Side-chain replacements in a minibinder against tRNA-specific adenosine deaminase

The target was tRNA-specific adenosine deaminase from Enterobacterales.

Target sequence: MNNDIYWMKYTLKIAMLAKNSGEIPVGAVIIKNNKIISYGYNNSIKKNDPTAHAEIIALRKAGKYLKNYRLLNTTMYVTLEPCLMCFGAIVISRISRLVFGTYNKKYNKKYNKIGMFINLLKIYNINHKLKVRPGILIKESKNIIKNFFSVKRKKK

Starting binder sequence: DEVALDNLRLSFKILRMSIRDLIEAAERVAKNAGSEDAEEDLEDLADEAQDVVQSYKNFIEQYKEAQ

Predicted structure:
């Protein structure tokens, strides 16, 4: 069963909620035992909080839901490759698997084809097992972000 | 629990969106019948139907979790 495609489609719908609120359209969902534990979408502008990324919101909610700061045997789906801040949060959280949609353009020129996230895991030889699957629904993930910035330019 | 209720509310929104996507896929099948796109449209419709079924199951599961 190709659950990663379904959950990434689910996560893209979450990202659309952020778009409708005027936020950069990034969504995240955390799954355990094929069940939703938590979700988040980018909310930095509304909250006046530069750290209110989809990933951070989903991680905090998952901790509350599981009543455990270690998110063992979970998978995070996120529409955009996590930034450096979220990399650290994800690693500390002990999630088992990360699936992301599109790569972050800011990092393409600095890192090889595998992107920043996978490169950082290799560089730091991180002790817990975190499996990463990039590029799931990459075109759709890229398009929602591209369309958001295209519409913003027209409104100027 | 607050997170469980939040998850339930999300799962309803997602189910509603998936039903909308199914309806739109069905409309494309009807519009493009007999065209070069007909087979692709039918595959898209099948995929959207599977997504609705899964989103319904997720909604029911979240309802049970929120009780």
């Amino acid at each position: 069963m190709n659950n990663d495609i379904y959950w990434m489609k689910y996560t893209l719908k979450i990202a659309m909620l952020a778009k409708n609120s005027g936020e950069i359209p990034v969504g995240a969902v955390i799954i355990k035992n094929n069940k939703i534990i938590s979700y988040g979408y980018n909310n930095s502008i509304k909250k006046n909080d530069p750290t209110a990324h989809a990933e951070i919101i989903a991680l905090r909610k998952a901790g509350k839901y599981l009543k455990n700061y270690r998110l063992l045997n979970t998978t995070m789906y996120v529409t955009l490759e996590p930034c450096l801040m979220c990399f650290g949060a994800i690693v500390i959280s002990r999630i088992s698997r990360l699936v992301f949609g599109t790569y972050n353009k800011k990092y393409n020129k600095k890192y090889n084809k595998i992107g920043m996230f996978i490169n950082l895991l290799k560089i730091y030889n991180i002790n817990h097992k975190l499996k990463v699957r990039p590029g799931i629904l990459i075109k759709e993930s890229k398009n929602i972000i591209k369309n958001f910035f295209s519409v913003k330019r027209k409104k100027k | 629990d607050e997170v469980a209720l939040d998850n339930l509310r999300l799962s309803f929104k997602i189910l509603r969106m998936s039903i909308r996507d199914l309806i739109e896929a069905a409309e494309r099948v009807a519009k493009n019948a007999g065209s070069e796109d007909a087979e692709e449209d039918l595959e898209d419709l099948a995929d959207e139907a599977q997504d609705v079924v899964q989103s319904y199951k997720n909604f029911i599961e979240q309802y049970k979790e929120a009780q």

All structures here were modelled, and every effect on binding is a prediction drawn from them, not a measurement.

1. The Glu65 to Asp variant was predicted to bind about as well as the starting design, the first incumbent. On the binder's second helix, the shorter acid kept the salt bridge to target Lys35 and the hydrogen bond to target Tyr65, and added packing against that ring. Binder Glu61 lost its own bridge to Lys35, perhaps offsetting the gain. The incumbent stayed.

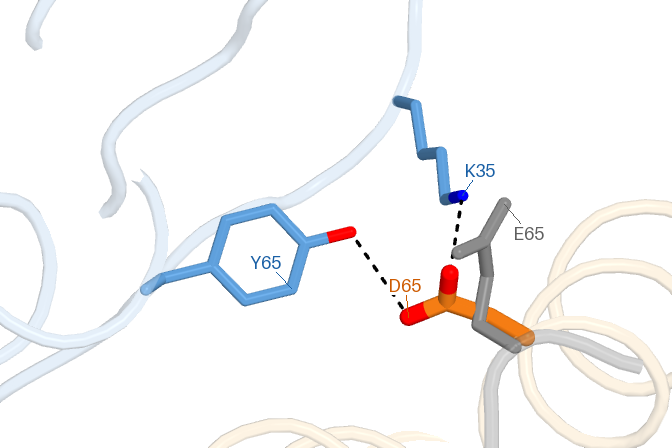
Glu65 to Asp beside target Lys35 and Tyr65, with the old side chain in gray, the new in orange and target residues in blue. The close-ups each come from a single predicted structure, whose polar contacts are dashed; the text follows the consensus of the predictions, so the two can differ.

2. Carrying Asp51 to Glu, the binder was predicted to attach less firmly. The longer acid, on the second helix, still formed a salt bridge with target Lys9 and now also lay against target Tyr6. These contacts did not explain the decline. Asp51 was retained.

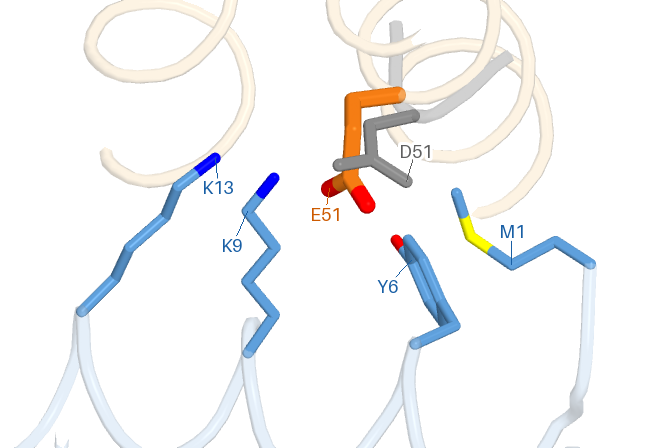
Asp51 to Glu with target Met1, Tyr6, Lys9 and Lys13.

3. For the variant combining Ile14 to Val and Gln54 to Arg, the prediction was better binding. On the first helix, valine packed against target Tyr10 and Lys13 as isoleucine had. On the second, arginine kept glutamine's contact with target Tyr6, reached target Met1 and hydrogen-bonded to target Asn3, while binder Asn58 lost contact with target Trp7. Arginine's longer reach was a plausible cause, but neither replacement was tested alone. Both entered the incumbent.

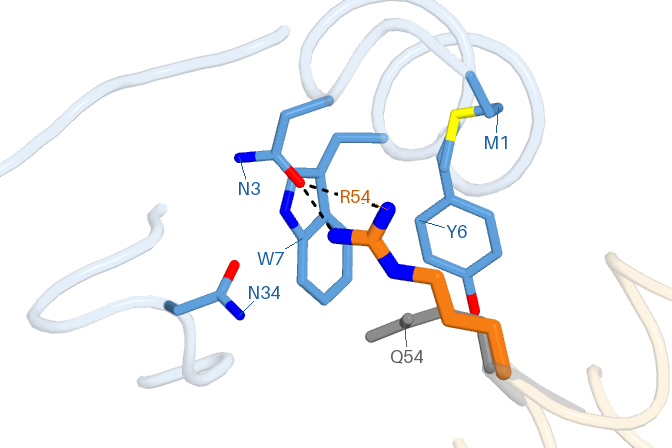
Gln54 to Arg with target Met1, Asn3, Tyr6, Trp7 and Asn34.

4. The Val3 to Ile variant was predicted to bind about as well as the incumbent. Near the start of the first helix, either side chain rested against target Lys61 and Tyr65, so the extra carbon found no new partner. Binder Glu65 lost its hydrogen bond to Tyr65 at no evident cost. Val3 stayed.

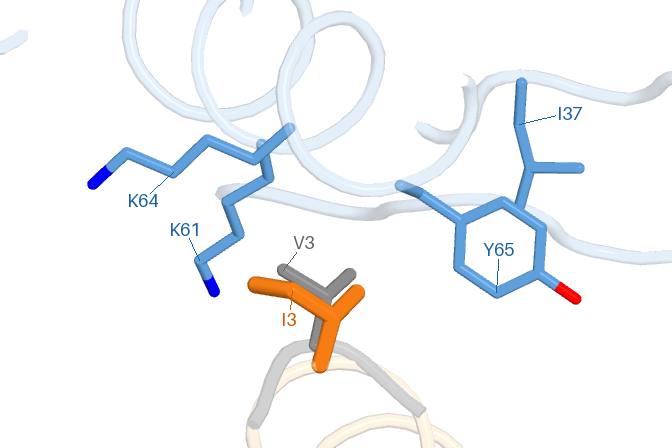
Val3 to Ile with target Ile37, Lys61, Lys64 and Tyr65.

5. With Asn7 to Tyr and Leu10 to Val, the binder was expected to attach less firmly. It also settled in a different pose. Asn7 had hydrogen-bonded to the backbone of target Ile37, in a strand; the tyrosine instead bonded to the backbone of target Tyr6 and lay against the target's Tyr6, Tyr10 and Lys13. Leu10 had packed against target Tyr10, Ile14 and Tyr39, whereas valine met Trp7, Tyr10 and Ile36. Either first-helix replacement could have upset the original fit, and neither was kept.

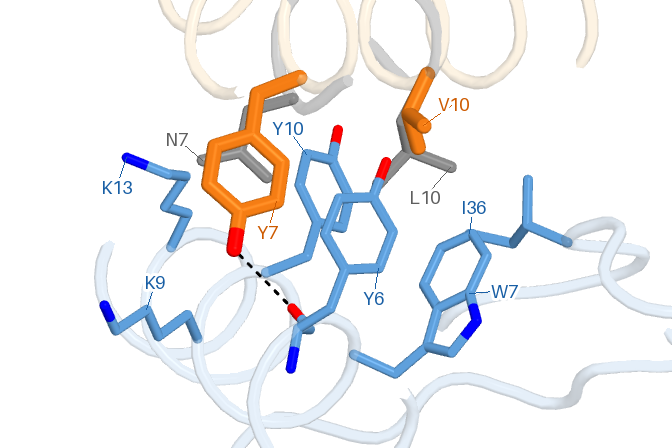
Asn7 to Tyr and Leu10 to Val, with the old binder laid onto the new pose, near target Tyr6, Trp7, Tyr10 and Ile36.

6. For Glu65 to Asp, now made on the updated incumbent, the prediction was about the same binding. Aspartate again preserved the salt bridge to target Lys35 and the hydrogen bond to target Tyr65, and added packing on the ring. This time binder Glu61 kept its bridge, so that loss was unlikely to have hidden a benefit earlier. Glu65 stayed.

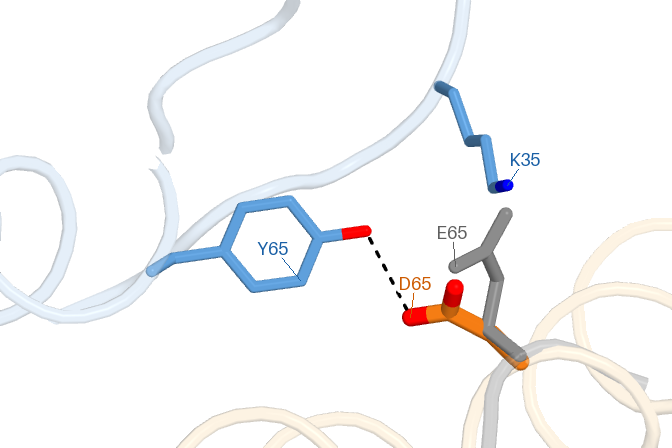
Glu65 to Asp with target Lys35 and Tyr65.

7. The Asp51 to Val variant was predicted to bind the target better. Valine gave up the salt bridge to target Lys9 but still packed against that residue, and also met target Met1. Binder Asp47 and Gln50 gained contact with Met1 too, Gln50 hydrogen-bonding to its backbone. Given glutamate's poorer result, the site seemed to prefer a nonpolar group against methionine and the lysine's carbon chain over a charge pair. Val51 joined the incumbent.

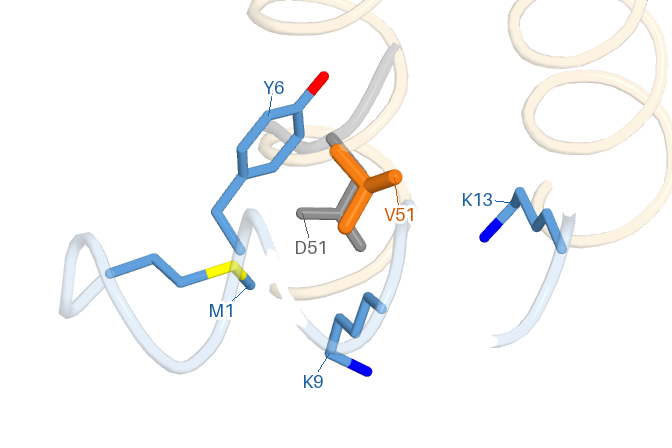
Asp51 to Val with target Met1, Tyr6, Lys9 and Lys13.

8. Carrying Asn58 to Thr, the binder was predicted to attach more firmly. On the second helix, threonine kept the hydrogen bond to target Tyr6 and added packing against target Trp7, Tyr10 and Ile36. Its hydroxyl and methyl groups probably suited a site that is both polar and greasy. Elsewhere, binder Asn7 gained contact with Ile36, and binder Arg54 bonded to the backbone of target Met1 and, through its own backbone, to Tyr6. Binder Ser55 lost its side-chain bond to Tyr6. Thr58 was carried forward.

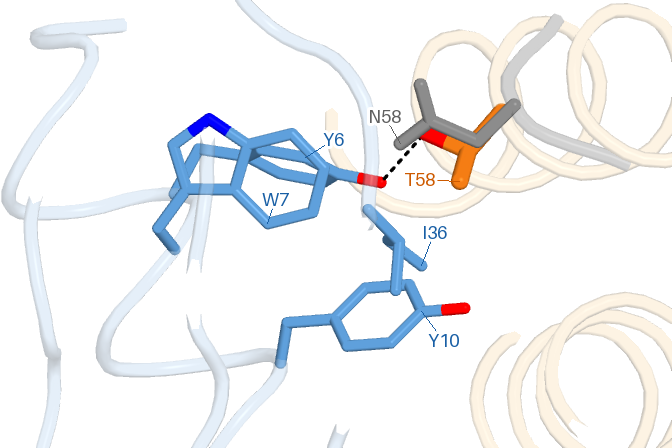
Asn58 to Thr with target Tyr6, Trp7, Tyr10 and Ile36.

9. For Glu65 to Ile, the computed outcome was roughly unchanged binding. Isoleucine could form neither the salt bridge to target Lys35 nor the hydrogen bond to target Tyr65, and only grazed them. Binder Gln62 also lost its bond to the backbone of target Ile36. Together with the aspartate variants, this suggested that the polar contacts at this end of the helix contributed little. The incumbent stood.

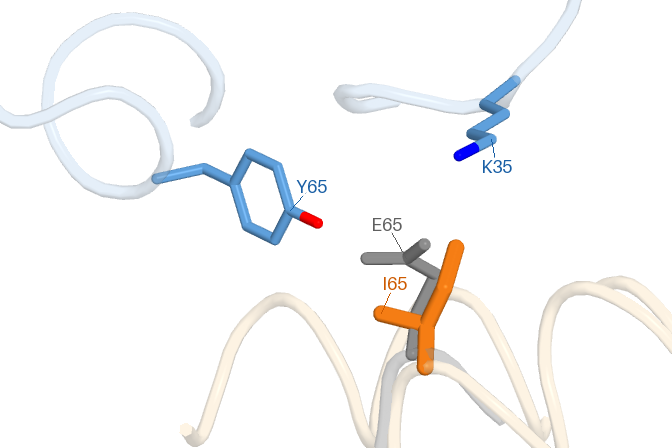
Glu65 to Ile with target Lys35 and Tyr65.

10. The Lys13 to Trp variant was predicted to bind far worse. The binder's lysine, on the first helix, had rested against target Leu17. Tryptophan kept that contact and added one with the target's own Lys13, while binder Met17 lost its packing on target Met16. The rigid ring may have disturbed the neighbouring fit, or the positive charge may have been missed. It was discarded.

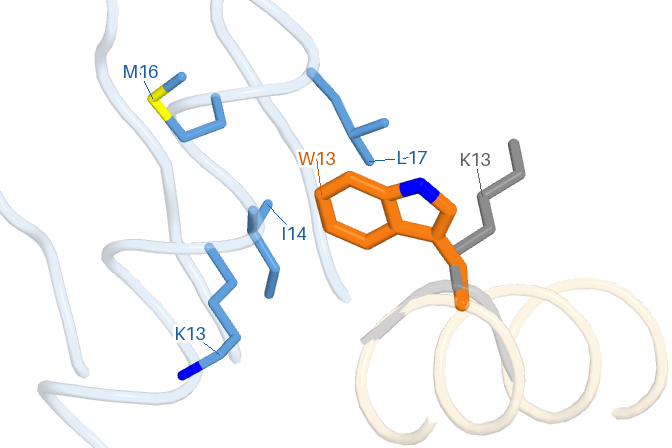
Binder Lys13 to Trp with target Lys13, Ile14, Met16 and Leu17.

11. With Ala4 to Ser, the binder was expected to attach about as firmly as before. Both small side chains, early in the first helix, only brushed target Tyr65, and the hydroxyl gained no bond to the target. Binder Gln62 again lost its bond to the backbone of target Ile36 without apparent penalty. Ala4 stayed.

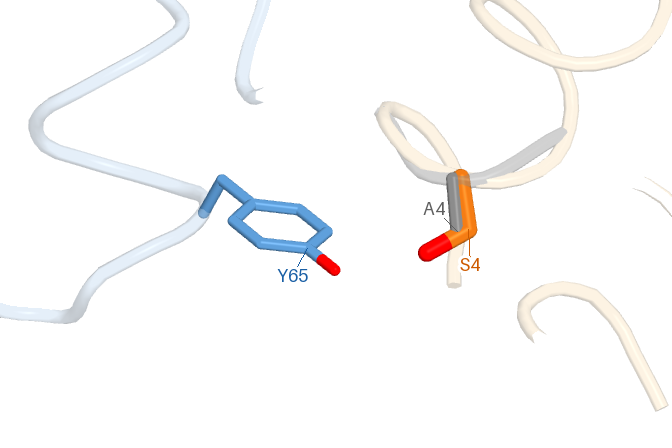
Ala4 to Ser beside target Tyr65.

12. For Val3 to Ala together with Ser18 to Val, the prediction was much weaker binding. No reliable pose emerged, so the new contacts could not be read. In the incumbent, Val3 packed against target Tyr65 and Ser18 scarcely reached target Lys13. Lost packing at one end of the first helix or added bulk further along could have been responsible. Both replacements were dropped.

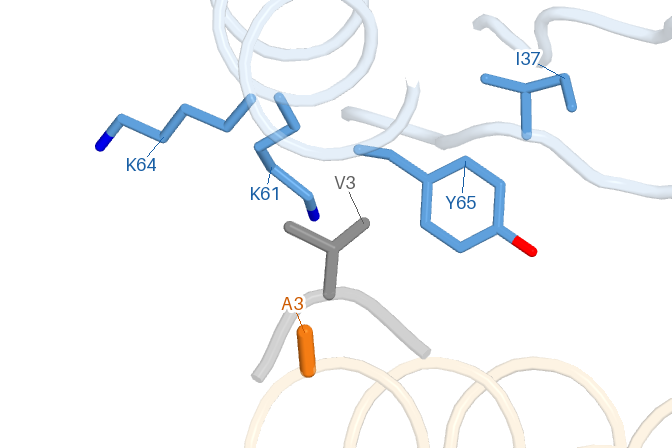
Val3 to Ala, with the variant laid onto the earlier design's pose, near target Ile37, Lys61, Lys64 and Tyr65.

13. The variant with Asp6 to Val and Val14 to Trp was predicted to bind far worse. Again, the model gave no dependable placement. Asp6, on the first helix, had packed against and hydrogen-bonded to target Tyr39 and formed a salt bridge with target Lys61; valine could supply neither polar interaction. Tryptophan may also have been too large for the place against target Tyr10 and Lys13 that had accepted isoleucine and valine. The effects could not be separated, and the incumbent stayed.

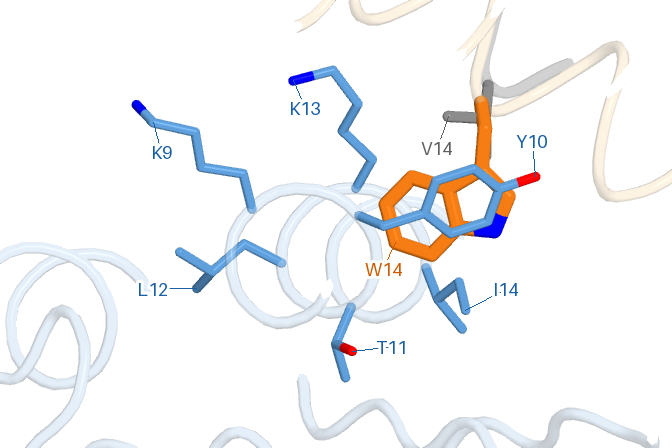
Val14 to Trp, with the variant laid onto the earlier design's pose, near target Lys9, Tyr10, Lys13 and Ile14.

14. Carrying Lys13 to Arg, the binder was predicted to attach with about equal firmness. Arginine made only glancing contact with target Leu17, where lysine had packed. Since tryptophan had kept that packing and fared badly, a flexible, positively charged side chain seemed to matter more than the contact itself. Lys13 was retained.

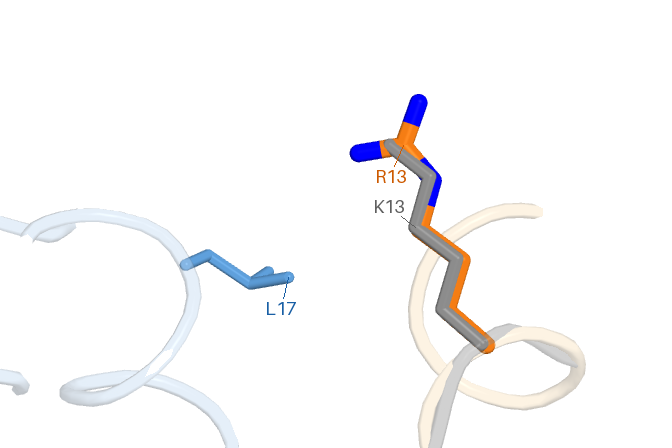
Binder Lys13 to Arg beside target Leu17.

15. For Leu10 to Phe, the computed outcome was far weaker binding. The ring kept leucine's contacts with target Ile14 and Tyr39, but exchanged target Tyr10 for Leu17. Binder Asn7 and Gln62 both lost their packing on target Ile36, and Gln62 its bond to that residue's backbone. The larger, flatter side chain probably fitted poorly between the target's helix and strand, loosening the contacts nearby. Leu10 stayed.

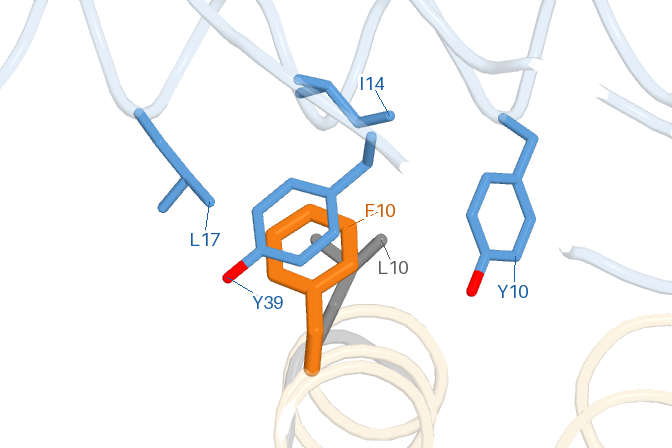
Leu10 to Phe with target Tyr10, Ile14, Leu17 and Tyr39.

16. The Ser11 to Asn variant was predicted to bind much worse. Serine, on the first helix, had hardly touched target Tyr10. Asparagine hydrogen-bonded to it, and binder Ser55 regained its side-chain bond to target Tyr6. However, packing was lost between binder Leu10 and target Tyr10, binder Asn7 and target Ile36, and binder Gln50 and target Met1. The larger side chain seemed to win its bond at the expense of the surrounding fit, and was not kept.

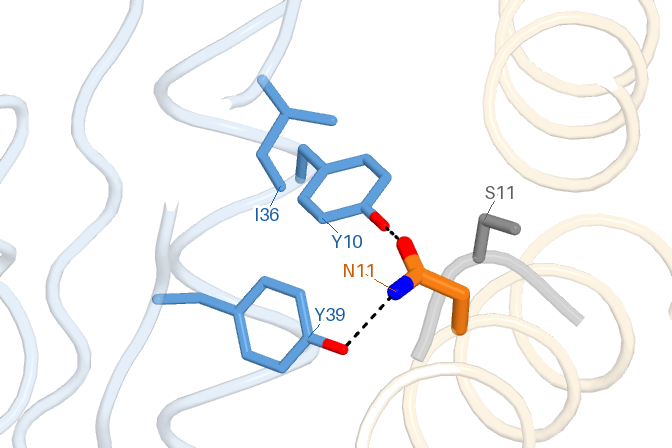
Ser11 to Asn with target Tyr10, Ile36 and Tyr39.

17. With Asp47 to Glu and Thr58 to Ile, the binder was expected to attach far less firmly. Either acid at position 47, on the second helix, lay against target Met1. Isoleucine kept threonine's packing on target Trp7, Tyr10 and Ile36, but touched target Tyr6 without hydrogen-bonding to it. The first helix changed contacts too: Asn7, Val14 and Met17 gained packing, while Val3 left target Tyr65 and Asp6 lost its bond and packing with target Tyr39. The missing hydroxyl was a plausible but unisolated cause. Neither replacement was kept.

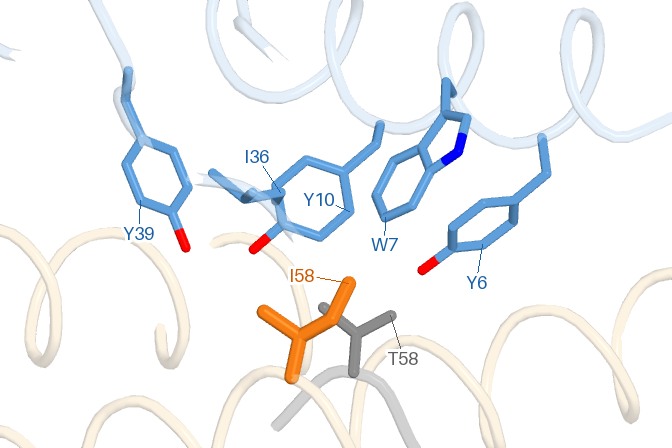
Thr58 to Ile with target Tyr6, Trp7, Tyr10, Ile36 and Tyr39.

18. For Val51 to Leu, the prediction was about the same binding. Leucine kept the contacts with target Met1 and Lys9 and extended to target Tyr6 and Lys13. In exchange, binder Asp47 left Met1 and the backbone of binder Ser55 lost its bond to Tyr6. Nonpolar character appeared to count for more here than size. Val51 stayed.

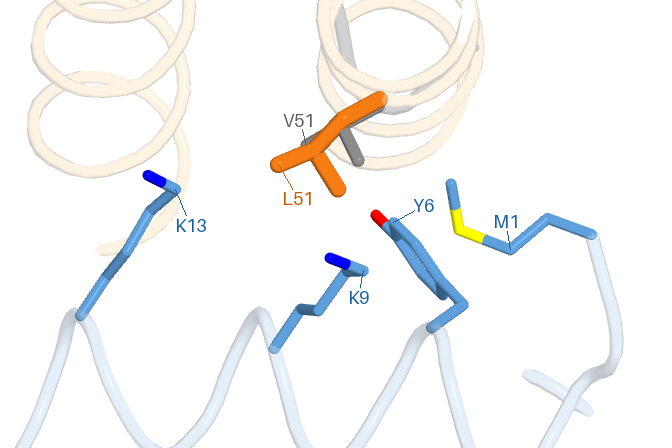
Val51 to Leu with target Met1, Tyr6, Lys9 and Lys13.

19. The Gln50 to Met variant was predicted to bind about as well as the incumbent. On the second helix, methionine still packed against target Met1 but lacked glutamine's hydrogen bond to its backbone. That bond was apparently dispensable, or was offset by the greasier contact. Gln50 was retained.

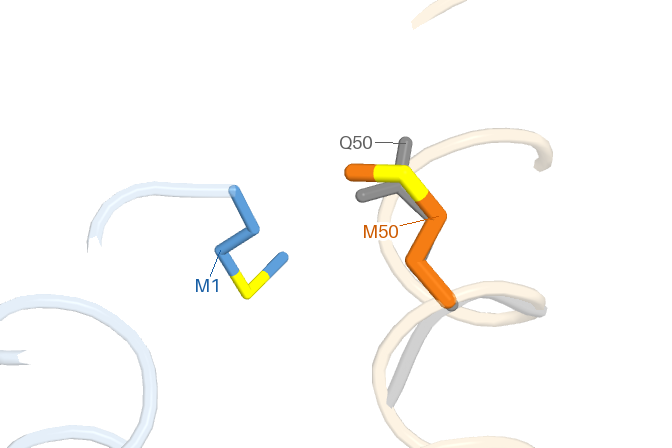
Gln50 to Met beside target Met1.

The best design overall was the incumbent established by variant 8. It carried Ile14 to Val, Asp51 to Val, Gln54 to Arg and Asn58 to Thr. Its interface was modelled with confidence, and it was predicted to bind far better than the starting design.

Final binder sequence: DEVALDNLRLSFKVLRMSIRDLIEAAERVAKNAGSEDAEEDLEDLADEAQVVVRSYKTFIEQYKEAQ

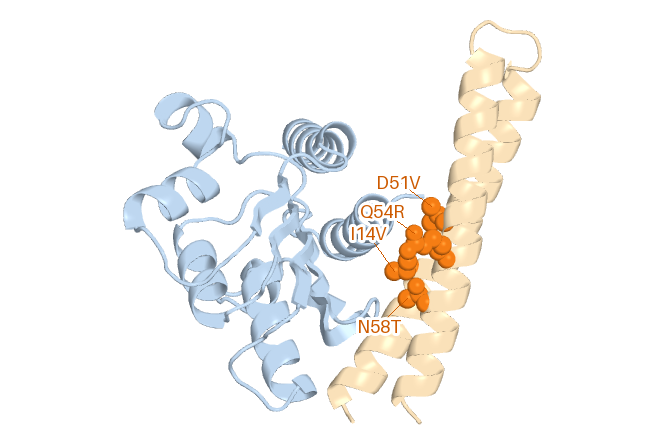
The whole final complex, with the target in pale blue, the binder in pale orange and the side chains that differ from the start as orange spheres.

On the binder's second helix, the predictions favored a nonpolar side chain at position 51, valine or leucine, against target Met1 and Lys9, over either acid. At 58 they favored threonine, which hydrogen-bonded to target Tyr6 while packing on Trp7, Tyr10 and Ile36. Arginine at 54, reaching target Met1 and Asn3, was favored with valine at 14, though only as a pair.

On the first helix, they favored keeping leucine at 10 against target Tyr10, Ile14 and Tyr39, small serine at 11, and lysine or arginine at 13. Added bulk was the thing to avoid: phenylalanine at 10, asparagine at 11 and tryptophan at 13 each brought a large predicted loss despite making a new contact. Binder Asp6, paired with target Tyr39 and Lys61, and binder Asn7, bonded to the backbone of target Ile37, also seemed worth preserving, as did valine or isoleucine at 3, although the evidence for losses there came only from double replacements. Binder positions 4, 50 and 65 tolerated what was tried. Overall, the predictions favored a snug fit around the target's Tyr6 and Tyr10 over extra bulk or salt bridges at the edge of the interface.